# Mutational analysis of a nanobody designed against a Thermoflavifilum DUF167 protein

The target was a DUF167 domain-containing protein from Thermoflavifilum, possibly a single domain of it, with the sequence: MQTTLTIHVHAPARQARYRWLDTSTLKMHVCAPREKGKANEQLIADLASHLHLNKQDIQMVSGHTSTLKRVILPLSLEEIHQRMP

The starting binder was a 126-residue nanobody (VHH): QVQLQESGGGLVQAGGSLRLSCAASERLSSFSLVGWFRQGPGKEREFAAAIEWSSGSTYYADSVKGRFTISRDNDKNTVYLQMNSLKPDDTAVYYCAAVIGFDEEWLADDDDYDYWGQGTQVTVSS

The predicted pose of the binder on its target:
């Protein structure tokens, strides 16, 4: 089962956190700077940690240079919300 | 890239009034919340006021309640901060800021705001 999420990324942030904007859209604060892909790497790490996934399981499919990103996760939307309420 | 620009700052006598404006390079209606922060000399930046764009709901810090009024004008793509009964303690740089994905719990945390203006100086003399 795969789910595509839309993620608005705020970086750099003083503290890591997230909230849902709708059922398939997250806002995520990452503590890494935007430069040289560091925020993208931290976003993937934070998602992997929350969802108990390997970083390799998370595929960023768009938004590599944008604050608006889309990622594919090998989980149902229900499973994602259970792990990230 | 979103750009916010404040205007209307200046020097005013205690008890006076000023109106600040915040304009944007993109539609302000694309944000869930637009607000004002201020930073006085030697102080941390603090929340002053915000308005939720869709509902028109307003929020104020206790220190400005009853003296400041935030409003919006969609046609002019502008947010205003009317500041009345100004005190020397209101002396600060005032920043306009905007949020994607507003949450009332975080409205006073400047770390939640995604876009910022460069600020406009307000000086209240005694």
């Amino acid at each position: 089962m795969q789910t595509t999420l839309t993620i608005h990324v705020h970086a750099p942030a003083r503290q890591a956190r997230y909230r849902w904007l709708d059922t398939s859209t997250l806002k995520m604060h990452v503590c890494a700077p935007r430069e040289k892909g560091k925020a993208n790497e931290q976003l993937i790490a934070d998602l992997a940690s929350h969802l108990h996934l390997n970083k390799q399981d998370i595929q960023m499919v768009s938004g590599h240079t944008s604050t608006l990103k889309r990622v594919i996760l090998p989980l149902s939307l229900e499973e994602i919300h259970q792990r990230m309420p | 890239q979103v750009q916010l620009q404040e205007s209307g700052g200046g020097l005013v006598q205690a008890g006076g009034s000023l109106r600040l404006s915040c304009a944007a390079s993109e539609r302000l209606s694309s944000f869930s919340l637009v607000g004002w922060f201020r930073q006085g000399p030697g102080k941390e930046r603090e929340f002053a006021a915000a308005i939720e764009w869709s509902s028109g709901s307003t929020y104020y810090a206790d220190s400005v309640k009853g003296r400041f009024t935030i409003s919006r004008d969609n046609d002019k793509n502008t947010v205003y901060l009317q500041m009345n009964s100004l005190k020397p303690d209101d002396t600060a740089v005032y920043y306009c800021a905007a949020v994607i994905g507003f949450d009332e719990e975080w409205l006073a945390d400047d770390d939640d705001y995604d876009y910022w203006g460069q600020g406009t100086q307000v000086t209240v003399s005694s």

Residues are numbered sequentially along each chain, not by an antibody scheme. The largely basic site comprised the target's strand residues H8, H10, R17, Y18, R19, L21, K27 and H29 and loop residues P12, A13, R14 and Q15. The starting binder met it through an aspartate-rich CDR3.

All structures and binding outcomes described here were computed, not measured. Each variant carried mutations in the binder and was compared with the template, the best design up to that point.

## 1. V99P and D103A

Introduced into the template, V99P and D103A impaired predicted binding. In CDR3, V99 had only grazed target R19 and K27, and proline grazed K27 alone. Alanine gave up most of D103's packing against R19, and binder D112 lost its hydrogen bond to target H29. Reduced contact with the strands may explain the decline, although neither mutation was isolated.

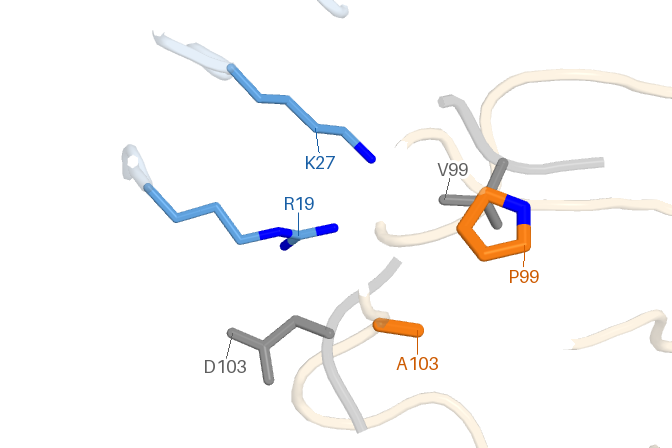
D103A and V99P beside target R19 and K27, with old side chains gray, new ones orange and target residues blue. Only one of the repeated predictions is pictured each time, with dashes for its possible hydrogen bonds; the discussion ignores those that don't recur across predictions.

## 2. I100E and D111Q

With I100E and D111Q, predicted binding fell sharply, and no reliable pose emerged. I100 had packed against target H8, its backbone hydrogen-bonded to K27. D111 had hydrogen-bonded to target H10 and R14, packed against A13 and R14, and formed a salt bridge with R14. Placing a charge at a hydrophobic contact and removing one beside an arginine could each have been costly.

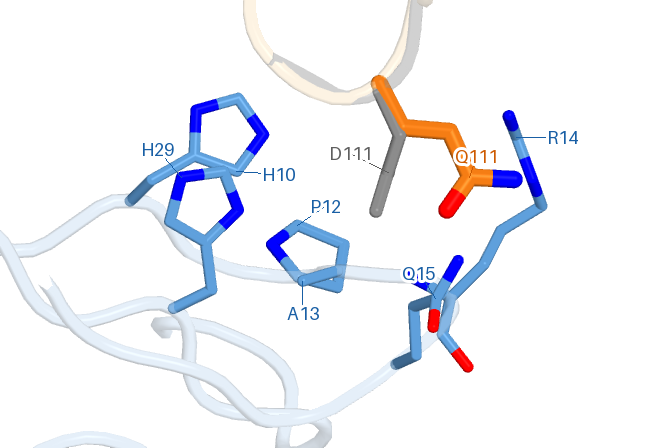
D111Q, laid onto the template's pose, with target H10, P12, A13, R14, Q15 and H29.

## 3. I100V and D114S

Predicted affinity for the I100V/D114S variant dropped steeply, and the binder could not be placed with confidence. Valine shortened the side chain that had rested on target H8. Serine removed the carboxylate with which D114 had hydrogen-bonded to target H10 and paired with K27, a plausible cost on so basic a surface.

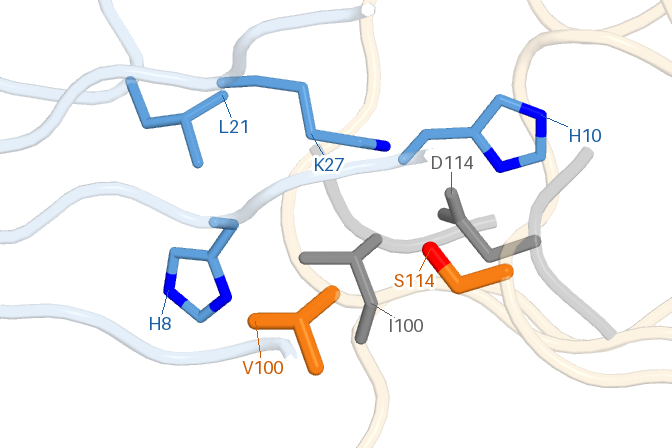
I100V and D114S with target H8, H10, L21 and K27.

## 4. I100G and D110W

The I100G/D110W variant was predicted to be strongly detrimental and yielded no dependable complex. Glycine left no side chain to pack on target H8, while tryptophan put a large neutral ring where D110 had formed a salt bridge with target R14. Either loss might have dislodged the loop.

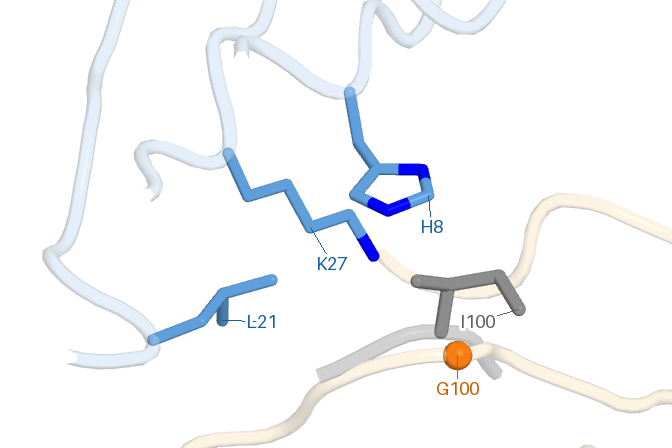
I100G, laid onto the template's pose, with target H8, L21 and K27.

## 5. W53V and D112W

Carrying W53V and D112W, the binder was expected to attach more firmly, and this variant became the template. Position 53, in CDR2, made no persistent target contact with either residue. D112 had formed salt bridges with target R17 and R19 and a hydrogen bond with H29. Tryptophan instead packed against R19, K27 and H29, retaining the backbone hydrogen bond to K27.

Binder D103 and D109 took over the salt bridges to R19 and R17, respectively, and W106 gained packing on R19, although I100 and G101 lost contacts. Arginine and lysine have long stems on which an aromatic ring can lie, so the loop probably gained packing while preserving charge pairing. A contribution from W53V could not be excluded.

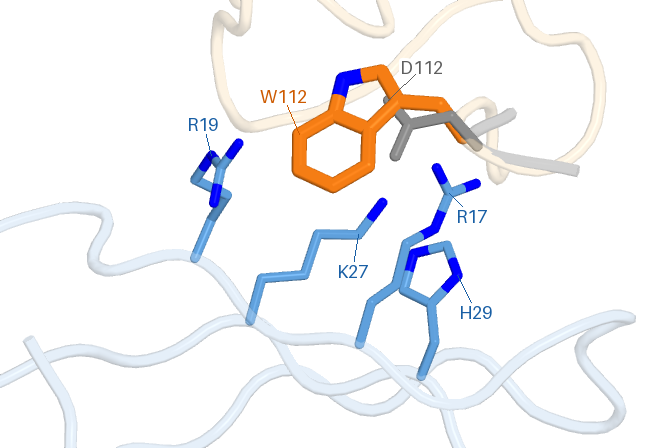
D112W with target R17, R19, K27 and H29.

## 6. D103G, D111T and Y113F

Placed in the new template, D103G, D111T and Y113F severely impaired predicted binding and left the pose unresolved. D103 had packed and paired with target R19. D111 had engaged target H10, A13 and R14 and, in this template, formed a salt bridge with R17. Y113 had only brushed H10, so the lost carboxylates seemed likelier causes than the lost hydroxyl.

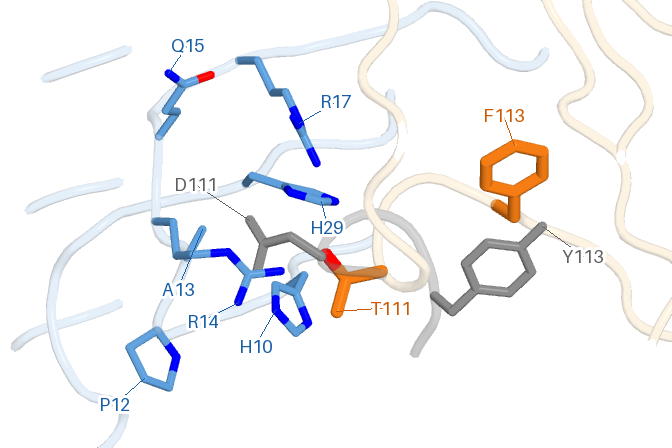
D111T and Y113F with target H10, P12, A13, R14, Q15, R17 and H29.

## 7. V99D, G101L and D103A

With V99D, G101L and D103A, predicted binding rose, and all three passed into the template. Aspartate turned a marginal contact at position 99 into a salt bridge with target K27. Leucine packed on target R19, L21 and K27, where glycine had only skimmed L21. Binder I100 regained its packing on H8, and W112 exchanged packing on R19 for R17. These gains apparently outweighed the loss of D103's packing and salt bridge with R19.

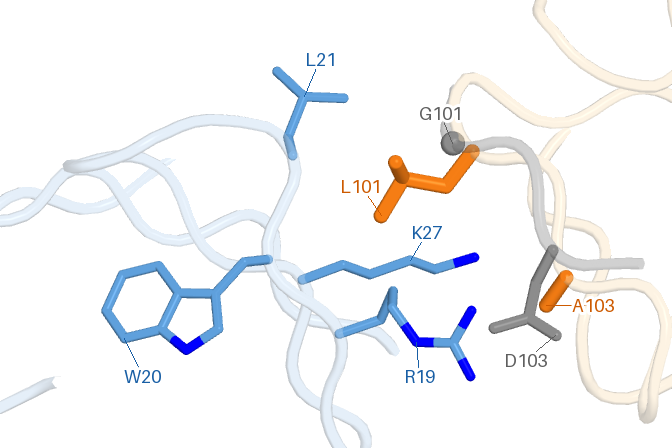
G101L and D103A with target R19, W20, L21 and K27.

## 8. I100L and F102W

Predicted affinity for the I100L/F102W variant declined markedly. I100 had packed against target H8 and L21, whereas leucine scarcely reached H8. Position 102 went from a faint contact with target R19 to a backbone hydrogen bond, and W112 regained packing on R19, without rescuing the variant. Isoleucine's branched shape may have mattered as well as its hydrophobicity, though the bulk of W102 could also have been responsible.

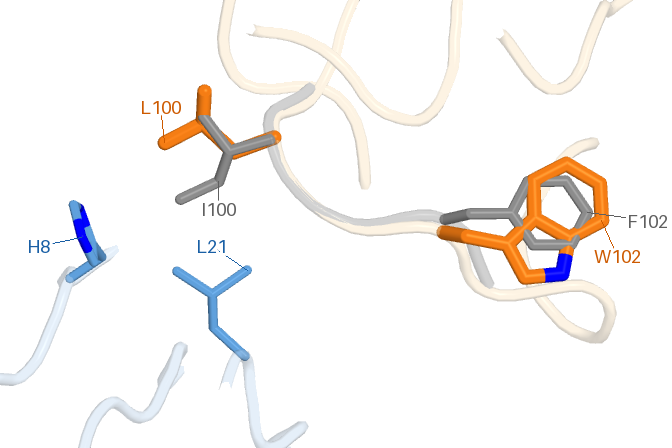
I100L and F102W with target H8 and L21.

## 9. E52L and L101G

The E52L/L101G variant was predicted to be beneficial and became the template. Position 52, in CDR2, had no lasting target contact before or after. Restoring glycine at 101 sacrificed leucine's packing on target R19, L21 and K27, but binder D99 now packed on K27 and W112 on R19. Glycine may have let these residues settle closer, or E52L may have acted indirectly. Leucine at 101 was evidently dispensable in this setting.

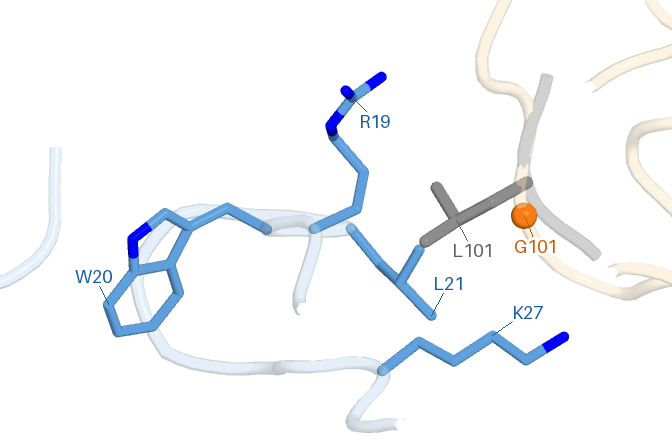
L101G with target R19, W20, L21 and K27.

## 10. L33A and S55G

Carrying L33A and S55G, the binder was expected to attach far less firmly. Neither position, in CDR1 and CDR2 respectively, contacted the target consistently before or after. Nevertheless, binder D99 lost its packing and salt bridge with target K27, and D111 lost its backbone hydrogen bond to H10. An indirect effect on CDR3 was possible, but the contacts did not reveal how.

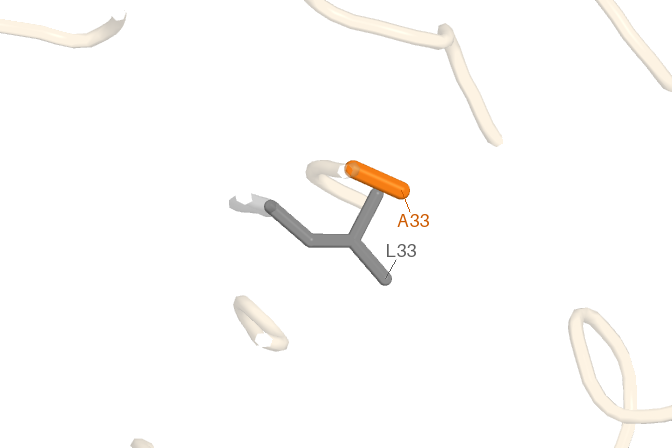
L33A, with no target residue close enough to be drawn.

## 11. L33A, S55G and D99P

Introduced together, L33A, S55G and D99P left predicted binding essentially unaltered, and the template was retained. Positions 33 and 55 again stayed clear of the target. Proline gave up D99's packing and salt bridge with target K27, but binder I100 packed on and hydrogen-bonded to K27, and the F102 backbone bonded to R19. I100 lost L21, and D111 lost a hydrogen bond to H10.

Adding D99P thus offset the penalty seen in variant 10. Proline perhaps favored another loop arrangement, although it had brought no evident benefit alongside D103A in variant 1.

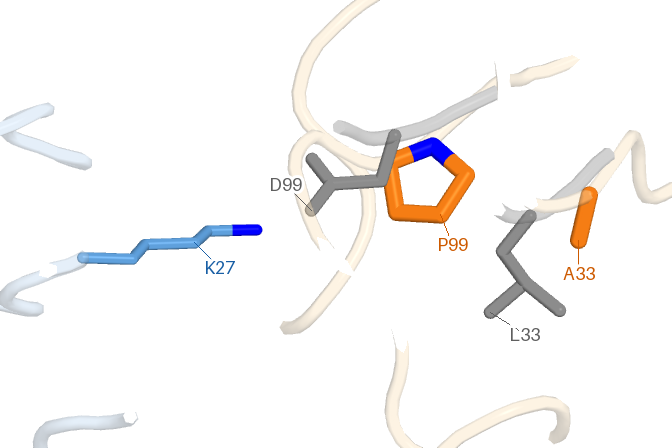
D99P and L33A with target K27.

## 12. D99F and F102L

With D99F and F102L, predicted binding fell greatly, and no credible pose was obtained. Phenylalanine removed the salt bridge to target K27, while leucine replaced a residue that had only grazed R19. Because proline had been tolerated at 99, lost charge alone was an unconvincing explanation. Aromatic bulk there, or disturbance of the loop at 102, seemed more plausible.

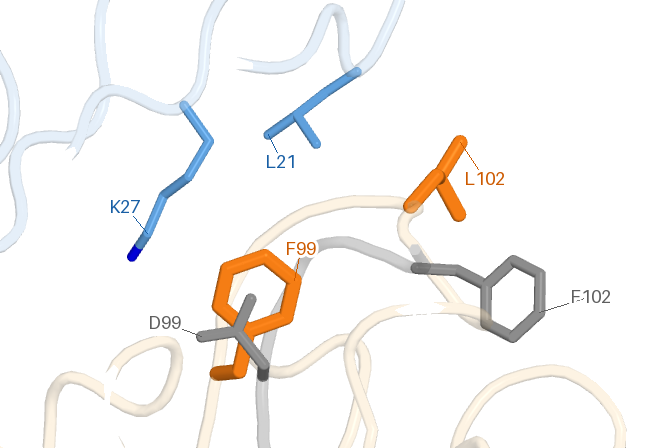
D99F and F102L with target L21 and K27.

## 13. L33A and D99P

Predicted affinity for the L33A/D99P variant stayed about the same, so the template stood. Position 33 remained away from the target, and proline again surrendered the salt bridge with target K27. Binder I100 moved from L21 to K27, while D111 lost a hydrogen bond to H10 and gained packing on A13. Comparison with variant 11 suggested that S55G mattered little in this background.

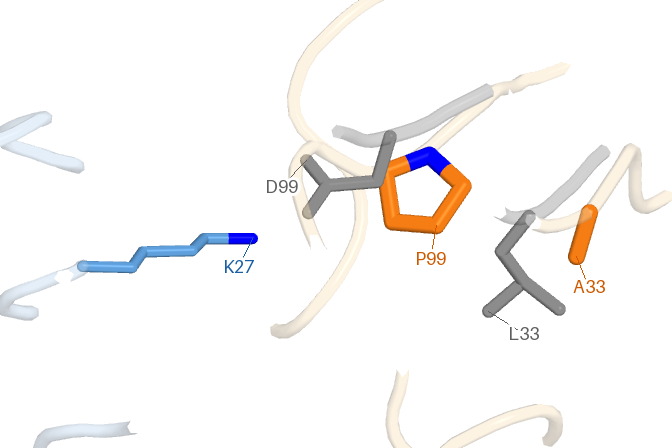
D99P and L33A with target K27.

## 14. F31N and W106Y

The F31N/W106Y variant was predicted to be highly detrimental. Position 31, in CDR1, made no stable target contact with either residue. W106 had packed on target R17 and R19, but the smaller tyrosine ring covered only R17. Binder D99 also lost packing on K27, and D111 its hydrogen bonds to H10. Reduced arginine coverage probably contributed, although an indirect effect of F31N remained possible.

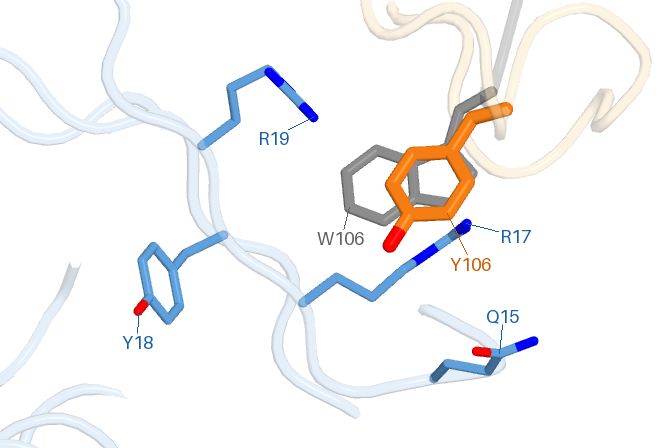
W106Y with target Q15, R17, Y18 and R19.

## 15. W106A and D114N

Carrying W106A and D114N, the binder was expected to attach less firmly. Alanine abandoned target R17 and R19. Asparagine kept the hydrogen bond to target H10 and added one to the V9 backbone, but lost the salt bridge with K27. Binder D111 gained contacts with A13 and H29, W112 shifted from H29 to L21, and D99 and I100 lost some packing. Removing the ring here cost less than shrinking it had in variant 14, suggesting that the accompanying mutations mattered too.

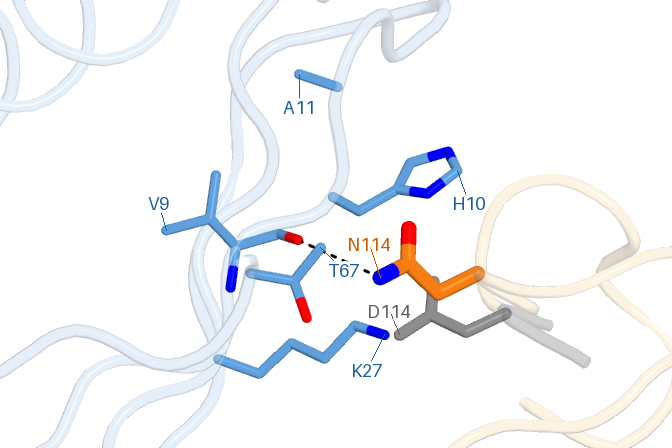
D114N with target V9, H10, A11, K27 and T67.

## 16. D99Y and D110S

Introduced into the template, D99Y and D110S greatly impaired predicted binding, leaving no trustworthy pose. The mutations removed the carboxylates paired with target K27 and R14, respectively. The result was consistent with poor tolerance of an aromatic ring at 99, a need for charge at 110, or both.

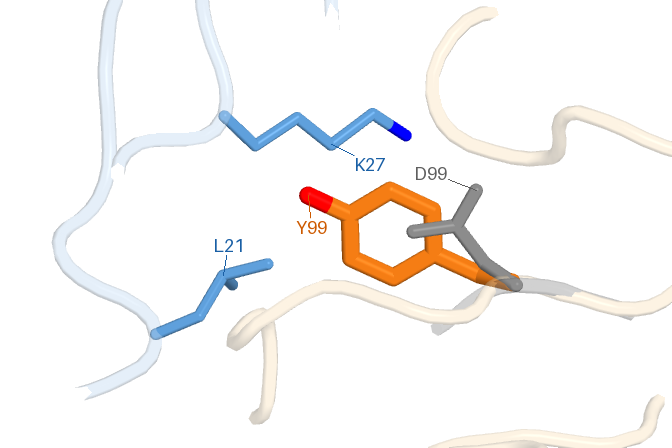
D99Y, laid onto the template's pose, with target L21 and K27.

## The resulting design and the preferences of the target

Variant 9 was the best design overall, with a confidently modelled interface and far better predicted binding than the starting nanobody. It carried E52L, W53V, V99D, D103A and D112W, with position 101 returned to glycine.

Its sequence was: QVQLQESGGGLVQAGGSLRLSCAASERLSSFSLVGWFRQGPGKEREFAAAILVSSGSTYYADSVKGRFTISRDNDKNTVYLQMNSLKPDDTAVYYCAADIGFAEEWLADDDWYDYWGQGTQVTVSS

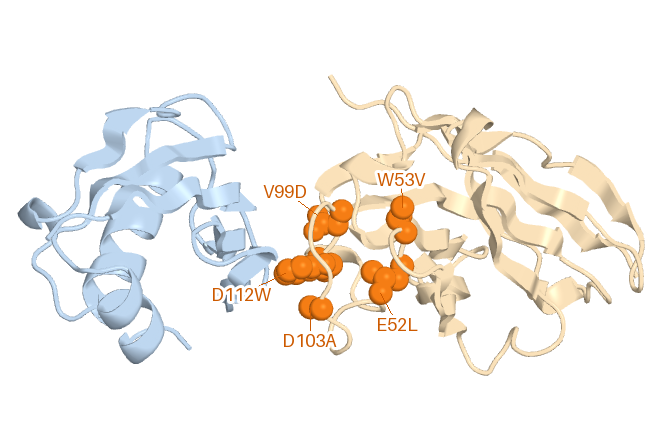
The final complex, with the target pale blue, the binder pale orange and side chains that differ from the start shown as orange spheres.

The predictions favored a CDR3 that combined carboxylates with well-fitted hydrophobic side chains. Binder D109, D110 and D111 engaged target R14 and R17, E105 paired with R19, and D99 and D114 paired with K27. D111 and D114 also hydrogen-bonded to H10. Tryptophan was favored at 106, over target R17 and R19, and at 112, over R19, K27 and H29. Isoleucine was favored at 100, against H8 and L21.

Not every carboxylate was needed: those at 103 and 112 were replaced in improved variants, and proline could stand in at 99 alongside L33A. The predictions disfavored variants that replaced I100 or W106, neutralized D110, D111 or D114, or placed an aromatic ring at 99. They also cautioned against treating residues outside the interface as free to change. Since every variant combined mutations, these preferences remained inferences about the individual positions.